# A helical minibinder against archaeal Alba

The starting design is an 82-residue helical minibinder set against Alba, a DNA- and RNA-binding protein of archaea. All structures and changes in binding described here come from computation, not experiment.

Target sequence: MPNNPDNAILIGSKPLMSYVLAVVTQLGNGKKEILIKARGNAISKAVDVAELLKNKFAPGTTIADIKTATEQMKSHDGRDVGVSTIAILIKKPA

Starting binder sequence: PSIEDLTPEERKEFEELIERFPELYEEVREKAKKSGMSEEFFEYIMFAMVDFMKEKGMSKEEKEEELEIGLEHFKEQLEKAQ

Modelled complex:
């Protein structure tokens, strides 16, 4: 699978619309594939972004792939903890 | 996608809302154009934003406030892309 980190958008604490607008900006610049990535509590927002693109902001795009994983991260007290992650691949139509 | 699918009432509401922030709207429009975004796609994004606010049941005052915030966010994203 091609890895294109310049096309990846990491979902964080900003408002939902900020991430939606970030993705549509990349699509408007001619990008054909965008990777939406999130960890832990941000995963539901990543799904919301993908669904808003498909259903409203960029009709015709598809959710081409969804991958989940566990990443090891440091907790507040220094212990390793497993955190769920998601990567959602958005594609323009062929 | 096209704003030609709007009813006359939807088109009027959209036009009235963007007229509340004419300088900001024009600045964002020009930045989108410089980033390579087609005028048609830019207008569709703006319509989709207003339609989303309508689906959320926002009052006129809430829609104006959210539109200003949305335009500022859009500007920030377009600046990052350049």
């Amino acid at each position: 699978m091609p890895n294109n980190p310049d096309n990846a958008i990491l979902i964080g604490s900003k408002p939902l619309m900020s991430y939606v607008l970030a993705v549509v900006t990349q699509l408007g610049n001619g990008k054909k594939e965008i990777l939406i990535k999130a960890r832990g509590n941000a995963i539901s927002k990543a799904v919301d972004v993908a669904e808003l693109l498909k259903n409203k902001f960029a009709p015709g795009t598809t959710i081409a792939d969804i991958k989940t994983a566990t990443e090891q991260m440091k907790s507040h007290d220094g212990r390793d903890v497993g955190v769920s992650t998601i990567a959602i691949l958005i594609k323009k139509p062929a | 996608p096209s704003i030609e699918d709007l009813t006359p009432e939807e088109r009027k509401e959209f036009e009235e809302l963007i007229e509340r922030f004419p300088e900001l709207y024009e600045e964002v429009r020009e930045k989108a154009k410089k980033s390579g975004m087609s005028e048609e796609f830019f207008e569709y994004i703006m319509f989709a934003m207003v339609d989303f606010m309508k689906e959320k049941g926002m009052s006129k005052e809430e829609k104006e406030e959210e539109l200003e915030i949305g335009l500022e966010h859009f500007k920030e994203q377009l600046e990052k892309a350049q």

The binder's third and fourth helices lie across two helices of Alba. From helix 3, Ile45, Ala48, Met49 and Phe52 cover a hydrophobic patch that includes Alba's Met17, Leu21, Val24, Leu52 and Phe57. Beside them, Asp51 and Glu55 form salt bridges with Alba's Lys56, and Tyr44 hydrogen-bonds to its backbone. Helix 4 follows the target's Ser18, Leu21 and Ala22, while the binder's Ser35 and Met37 meet Alba's Asn29 and Gly28.

Each round makes one or two replacements in the reference, the best binder so far, and is judged against it.

## The Lys56 edge and the hydrophobic patch

Round 1 makes D51Q, replacing one of the two carboxylates paired with Alba's Lys56. The predicted effect is negative. Gln51 only grazes the lysine, and a few new contacts elsewhere do not compensate. A neutral amide is probably a poor substitute for the charge.

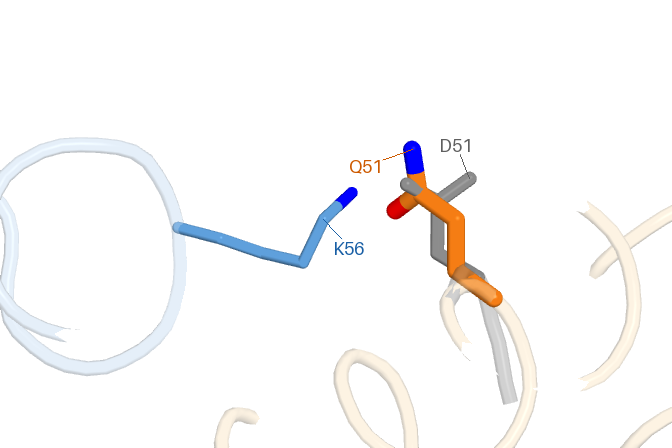
D51Q beside Alba's Lys56, with the old side chain in gray, the new one in orange and target residues in blue. The close-ups each come from a single predicted structure, whose polar contacts are dashed; a bond that most other predictions lack is treated as absent in the text.

Round 2 combines I45M/E55Y, where Ile45 rests on the target's Val24 and Glu55 is Lys56's other partner. Predicted affinity falls sharply, and the binder has no reliable placement. Losing a salt bridge and swapping a branched side chain for a longer, flexible one could both cost, but the two cannot be separated.

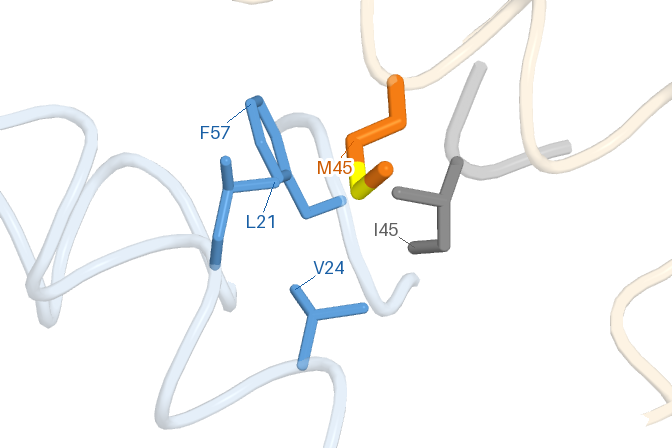
I45M, with Alba's Leu21, Val24 and Phe57.

In round 3, L78M alters a helix 4 leucine that just brushes Alba's Thr25. This is computed to be strongly unfavorable, again without a trustworthy docked structure. So faint a contact does not explain the result; the leucine may help hold the binder's helices together.

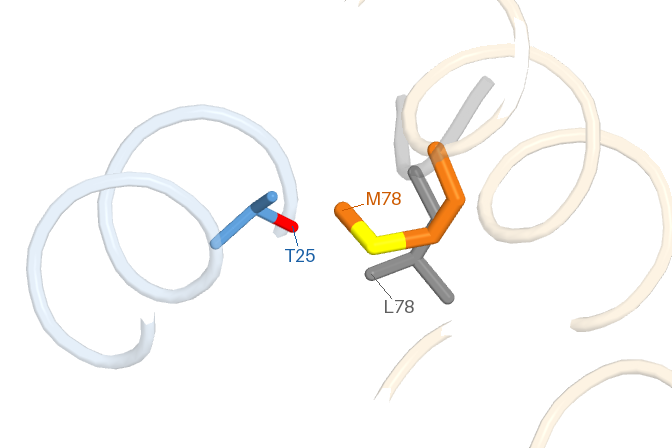
L78M near Alba's Thr25, with the variant laid onto the earlier design's pose.

Round 4 tries M49Y, at a methionine lying against the target's Leu21. Computed binding hardly moves. The tyrosine reaches Alba's Met17 and Phe57 instead, apparently trading one hydrophobic contact for others of similar worth. Met49 stays.

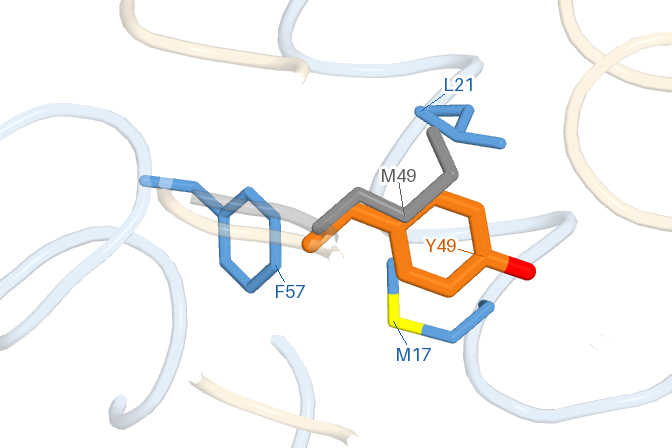
M49Y among Alba's Met17, Leu21 and Phe57.

F52Y, in round 5, adds a hydroxyl to the ring that touches Alba's Met17, Leu52 and Lys56. It is predicted to improve binding and enters the reference. The tyrosine keeps the target's Met17 and Leu52, and the binder's Met49 now reaches Phe57. No new hydrogen bond appears, so the gain may come from a subtle resettling over the patch.

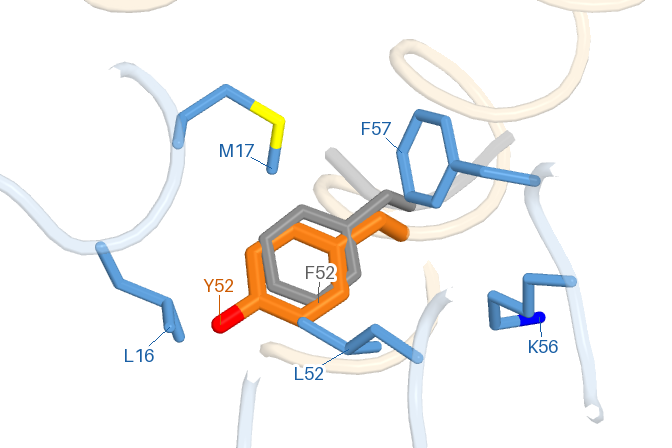
F52Y, with Alba's Leu16, Met17, Leu52, Lys56 and Phe57.

Round 6 introduces G70D in helix 4, where the glycine has only a glancing contact with Alba's Leu21. Predicted affinity rises, and Asp70 is carried forward. It lies against the target's Met17 without forming a salt bridge. Plausibly a side chain fills space that glycine leaves empty, and also steadies the helix.

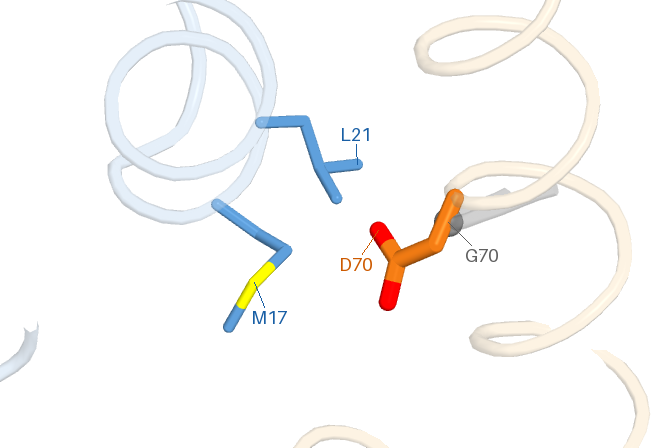
G70D beside Alba's Met17 and Leu21.

Round 7 pairs A48V/E66M. Ala48 sits against the target's Lys56 and Phe57, whereas Glu66 has no lasting contact with Alba. Computed binding goes down steeply. Val48 keeps both neighbors and Met66 gains none, but the binder's Tyr52 loses Lys56 and Phe57, and Met37 leaves Gly28. Valine may wedge the surfaces apart, though Met66 could also contribute.

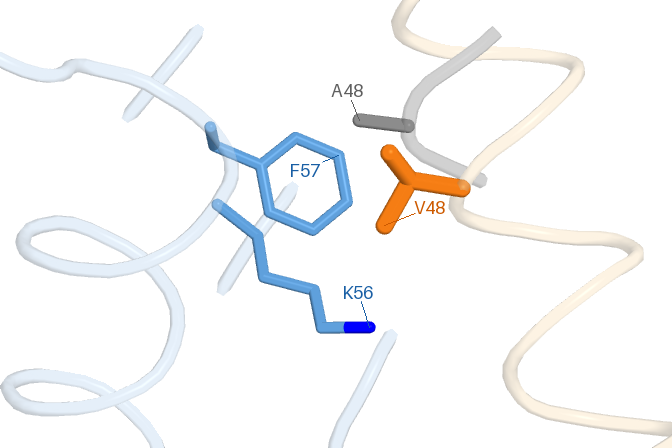
A48V against Alba's Lys56 and Phe57.

## The periphery and the face of helix 3

Round 8 makes P22A, at a helix 2 proline that does not engage the target. The predicted effect is neutral. Alanine also stays clear of Alba, which probably explains the indifference, and it is not kept.

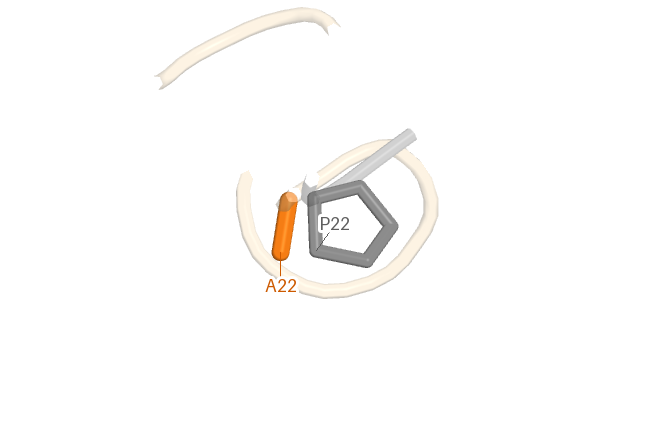
P22A, with no target residue near enough to draw.

In round 9, P1E changes the binder's first residue, which touches Alba's Lys56 in the reference. Predicted affinity is about level, so proline remains. The glutamate finds no steady partner, and the binder's Leu78 slips off Thr25. A chain end is likely too mobile to hold a salt bridge.

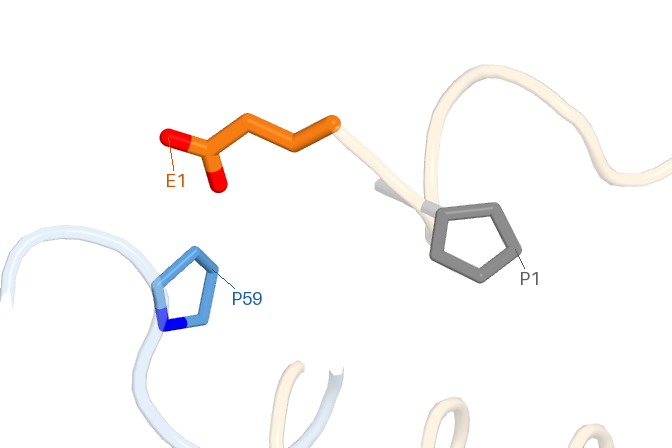
P1E near Alba's Pro59, with the old binder laid onto the new pose.

Round 10 tests A48E/L78Q, changing the alanine against Alba's Lys56 and Phe57 and the leucine now resting on Thr25. The pair is predicted to impair binding. That is despite a new salt bridge from Glu48 to Lys56 and a hydrogen bond from Gln78 to Thr25. The binder's Tyr52 again loses Phe57. Crowding at 48 or the loss of leucine at 78 may outweigh the polar gains.

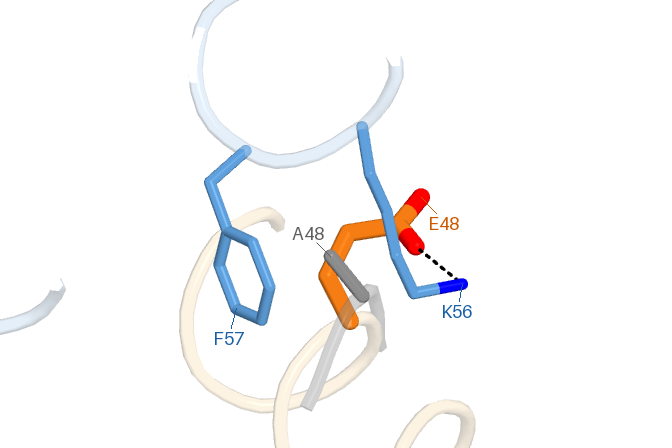
A48E beside Alba's Lys56 and Phe57.

Round 11 brings M49Q, replacing the methionine on the target's Leu21. The predicted effect is strongly negative. Glutamine reaches both Leu21 and Phe57, so contact is not lacking. Since tyrosine is tolerated here, the likely trouble is burying a polar amide among hydrophobic side chains.

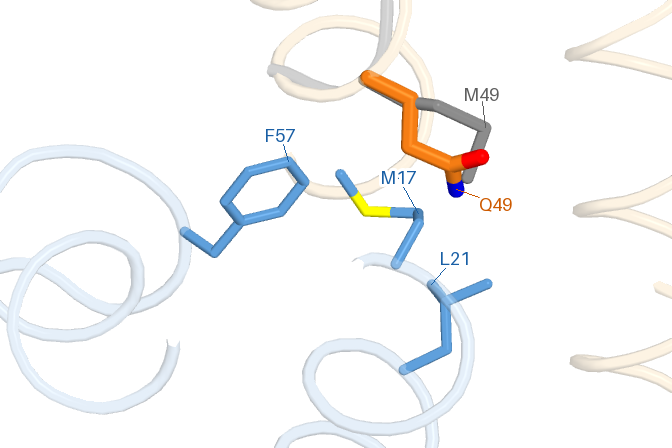
M49Q among Alba's Met17, Leu21 and Phe57.

G36Q, in round 12, changes a loop glycine that skims Alba's Gly28. Computed binding is essentially unchanged. Glutamine comes no closer, presumably adding nothing to the interface, and is left behind.

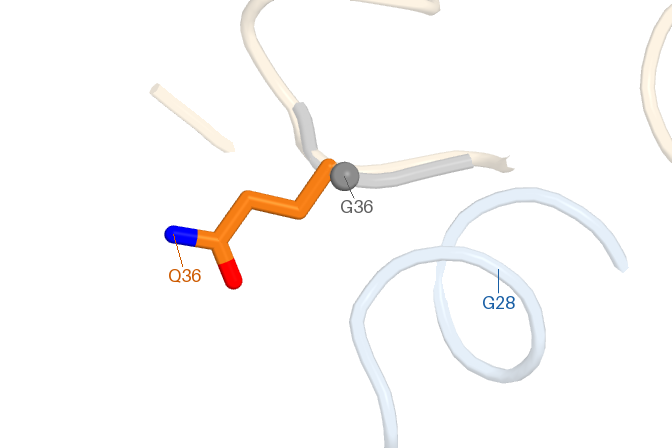
G36Q near Alba's Gly28.

Round 13 returns to the terminal proline by the target's Lys56, with P1L. Predicted affinity stays much the same, and the reference stands. Leucine makes no persistent contact, suggesting that the proline's contact is incidental.

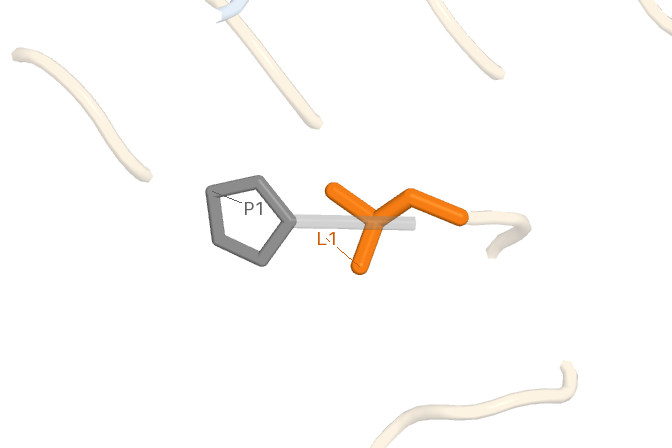
P1L, with the old binder laid onto the new pose and no target residue near enough to draw.

In round 14, A48G removes the methyl group lying against Alba's Lys56 and Phe57. This is computed to be highly unfavorable. Glycine scarcely reaches either, the binder's Tyr52 loses Phe57, and Met37 and Phe41 both come away from Gly28. A cavity and a more flexible helix could each contribute. Together with the two rounds that put larger residues here, this suggests a pocket sized for alanine.

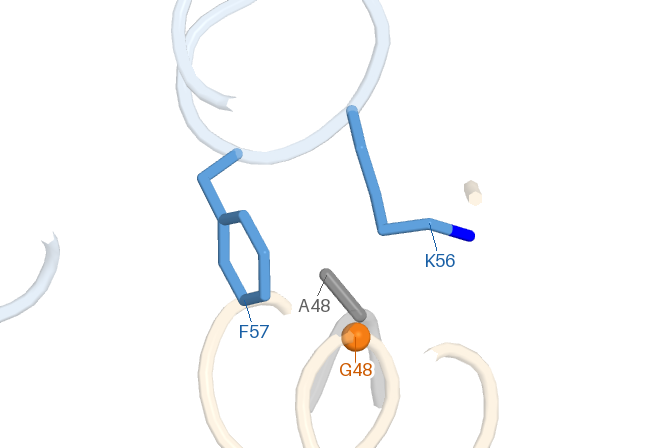
A48G opposite Alba's Lys56 and Phe57.

## Around Val24, Thr25 and Asn29

Round 15 makes Q77E/A81L near the end of helix 4. Gln77 lies on the target's Ala22 and Thr25, while Ala81 only just reaches Thr25 and Asn29. Computed binding goes up, and both replacements join the reference. Glu77 retains the glutamine's contacts, and Leu81 settles against Thr25 and Asn29. The binder's Ser35 and Met37 also gain backbone hydrogen bonds with Asn29 and Gly28, respectively. The larger leucine may close this end of the interface, but neither replacement is tested alone.

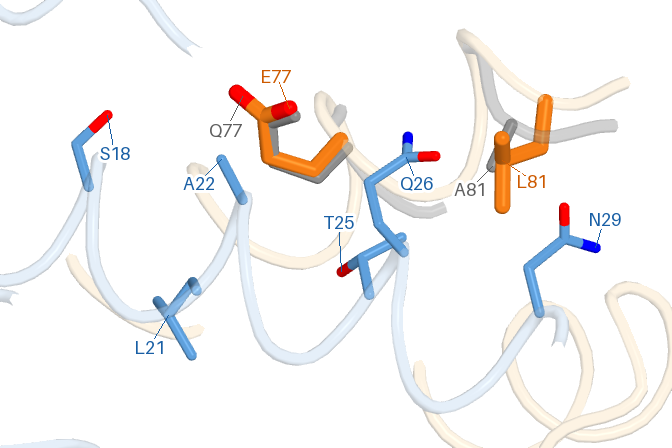
Q77E/A81L, with Alba's Ser18, Leu21, Ala22, Thr25, Gln26 and Asn29.

Round 16 tries I45T at the isoleucine on Alba's Val24. The predicted effect is negligible, so Ile45 stays. Threonine preserves the contact, probably because it shares isoleucine's branched shape.

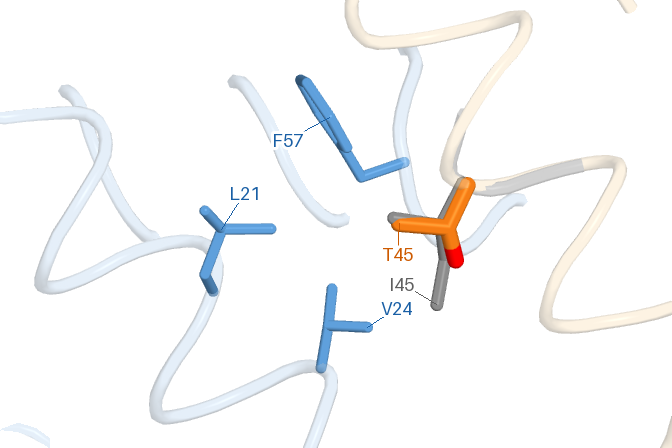
I45T, with Alba's Leu21, Val24 and Phe57.

Round 17 tests I45T/F47Y, changing that same Val24 contact and a phenylalanine with no steady hold on the target. Predicted affinity again holds level, and neither is adopted. Thr45 still meets Val24 and Tyr47 remains off the interface, where its hydroxyl seems immaterial.

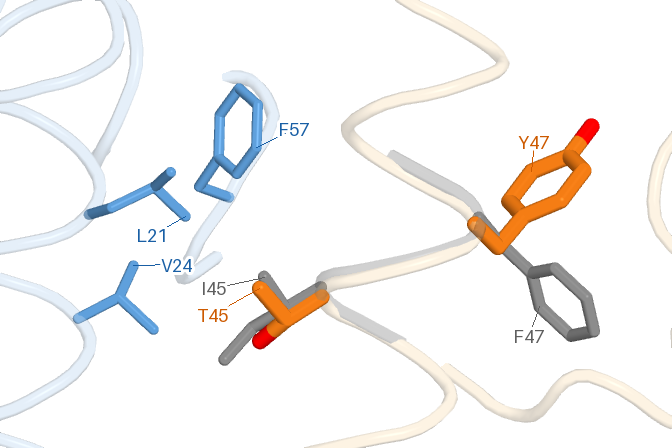
I45T/F47Y, with Alba's Leu21, Val24 and Phe57.

E77S, in round 18, shortens the side chain spanning the target's Ala22 and Thr25. Computed binding barely shifts, and Glu77 is retained. Serine touches only Thr25, so the charge and reach of glutamate appear dispensable. That points indirectly to Leu81 as the source of the gain in round 15.

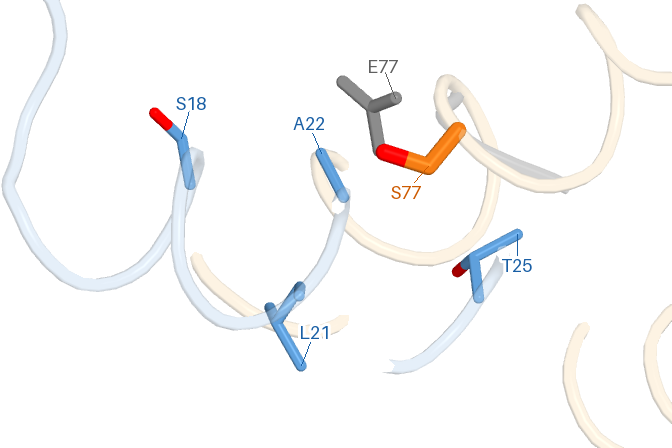
E77S, with Alba's Ser18, Leu21, Ala22 and Thr25.

Round 19 makes D70G/E77A, trimming the aspartate on Alba's Met17 and the glutamate on Ala22 and Thr25. Predicted affinity falls. Gly70 merely brushes Leu21, Ala77 keeps only Thr25, and the binder's Met37 loses its backbone hydrogen bond with Gly28. Given round 6 and the tolerance of serine at 77, the return to glycine is the likelier cause.

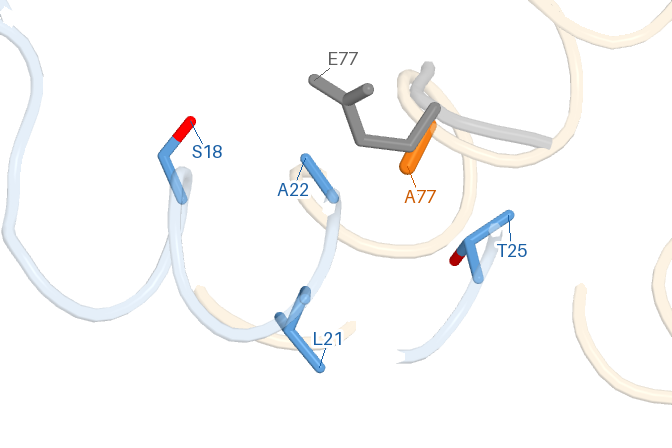
E77A, with Alba's Ser18, Leu21, Ala22 and Thr25.

## The final complex and Alba's preferences

The best design is the reference from round 15, carrying F52Y/G70D/Q77E/A81L. Its interface is modelled with confidence, and its predicted binding is far better than that of the starting design.

Final binder sequence: PSIEDLTPEERKEFEELIERFPELYEEVREKAKKSGMSEEFFEYIMFAMVDYMKEKGMSKEEKEEELEIDLEHFKEELEKLQ

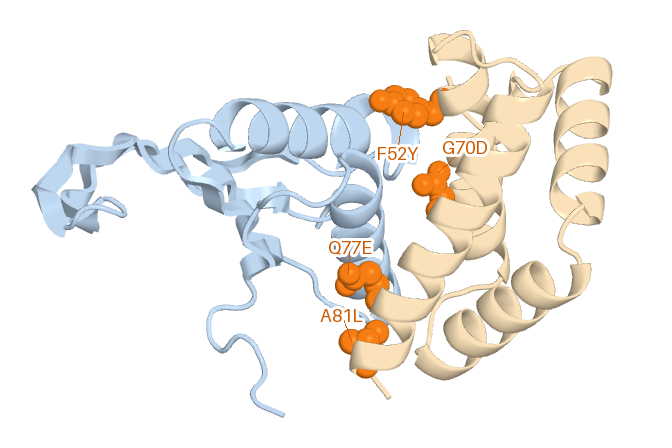
The final complex, with Alba in pale blue, the binder in pale orange and the side chains that differ from the start as orange spheres.

The predictions favor a close-fitting, largely hydrophobic helix 3 over Alba's Met17, Leu21, Val24 and Phe57. On the binder, that means alanine at 48, methionine or tyrosine at 49, tyrosine at 52, and a branched residue such as isoleucine or threonine at 45. They also favor Asp51 beside the target's Lys56. Glu55 shares that lysine, although its value is never isolated, and the binder's Tyr44 and Phe74 make persistent but untested contacts.

Along helix 4, the modelled preference is for aspartate over glycine at 70, leucine at 78 and probably leucine at 81, toward Alba's Thr25 and Asn29. Position 77 is permissive, and the replacements tried at 1, 22, 36 and 47 offer little. The predictions argue against neutralizing Asp51, burying an amide at 49, or putting methionine at 78. They also argue against shrinking Ala48 and, less certainly, against enlarging it, even to gain a salt bridge.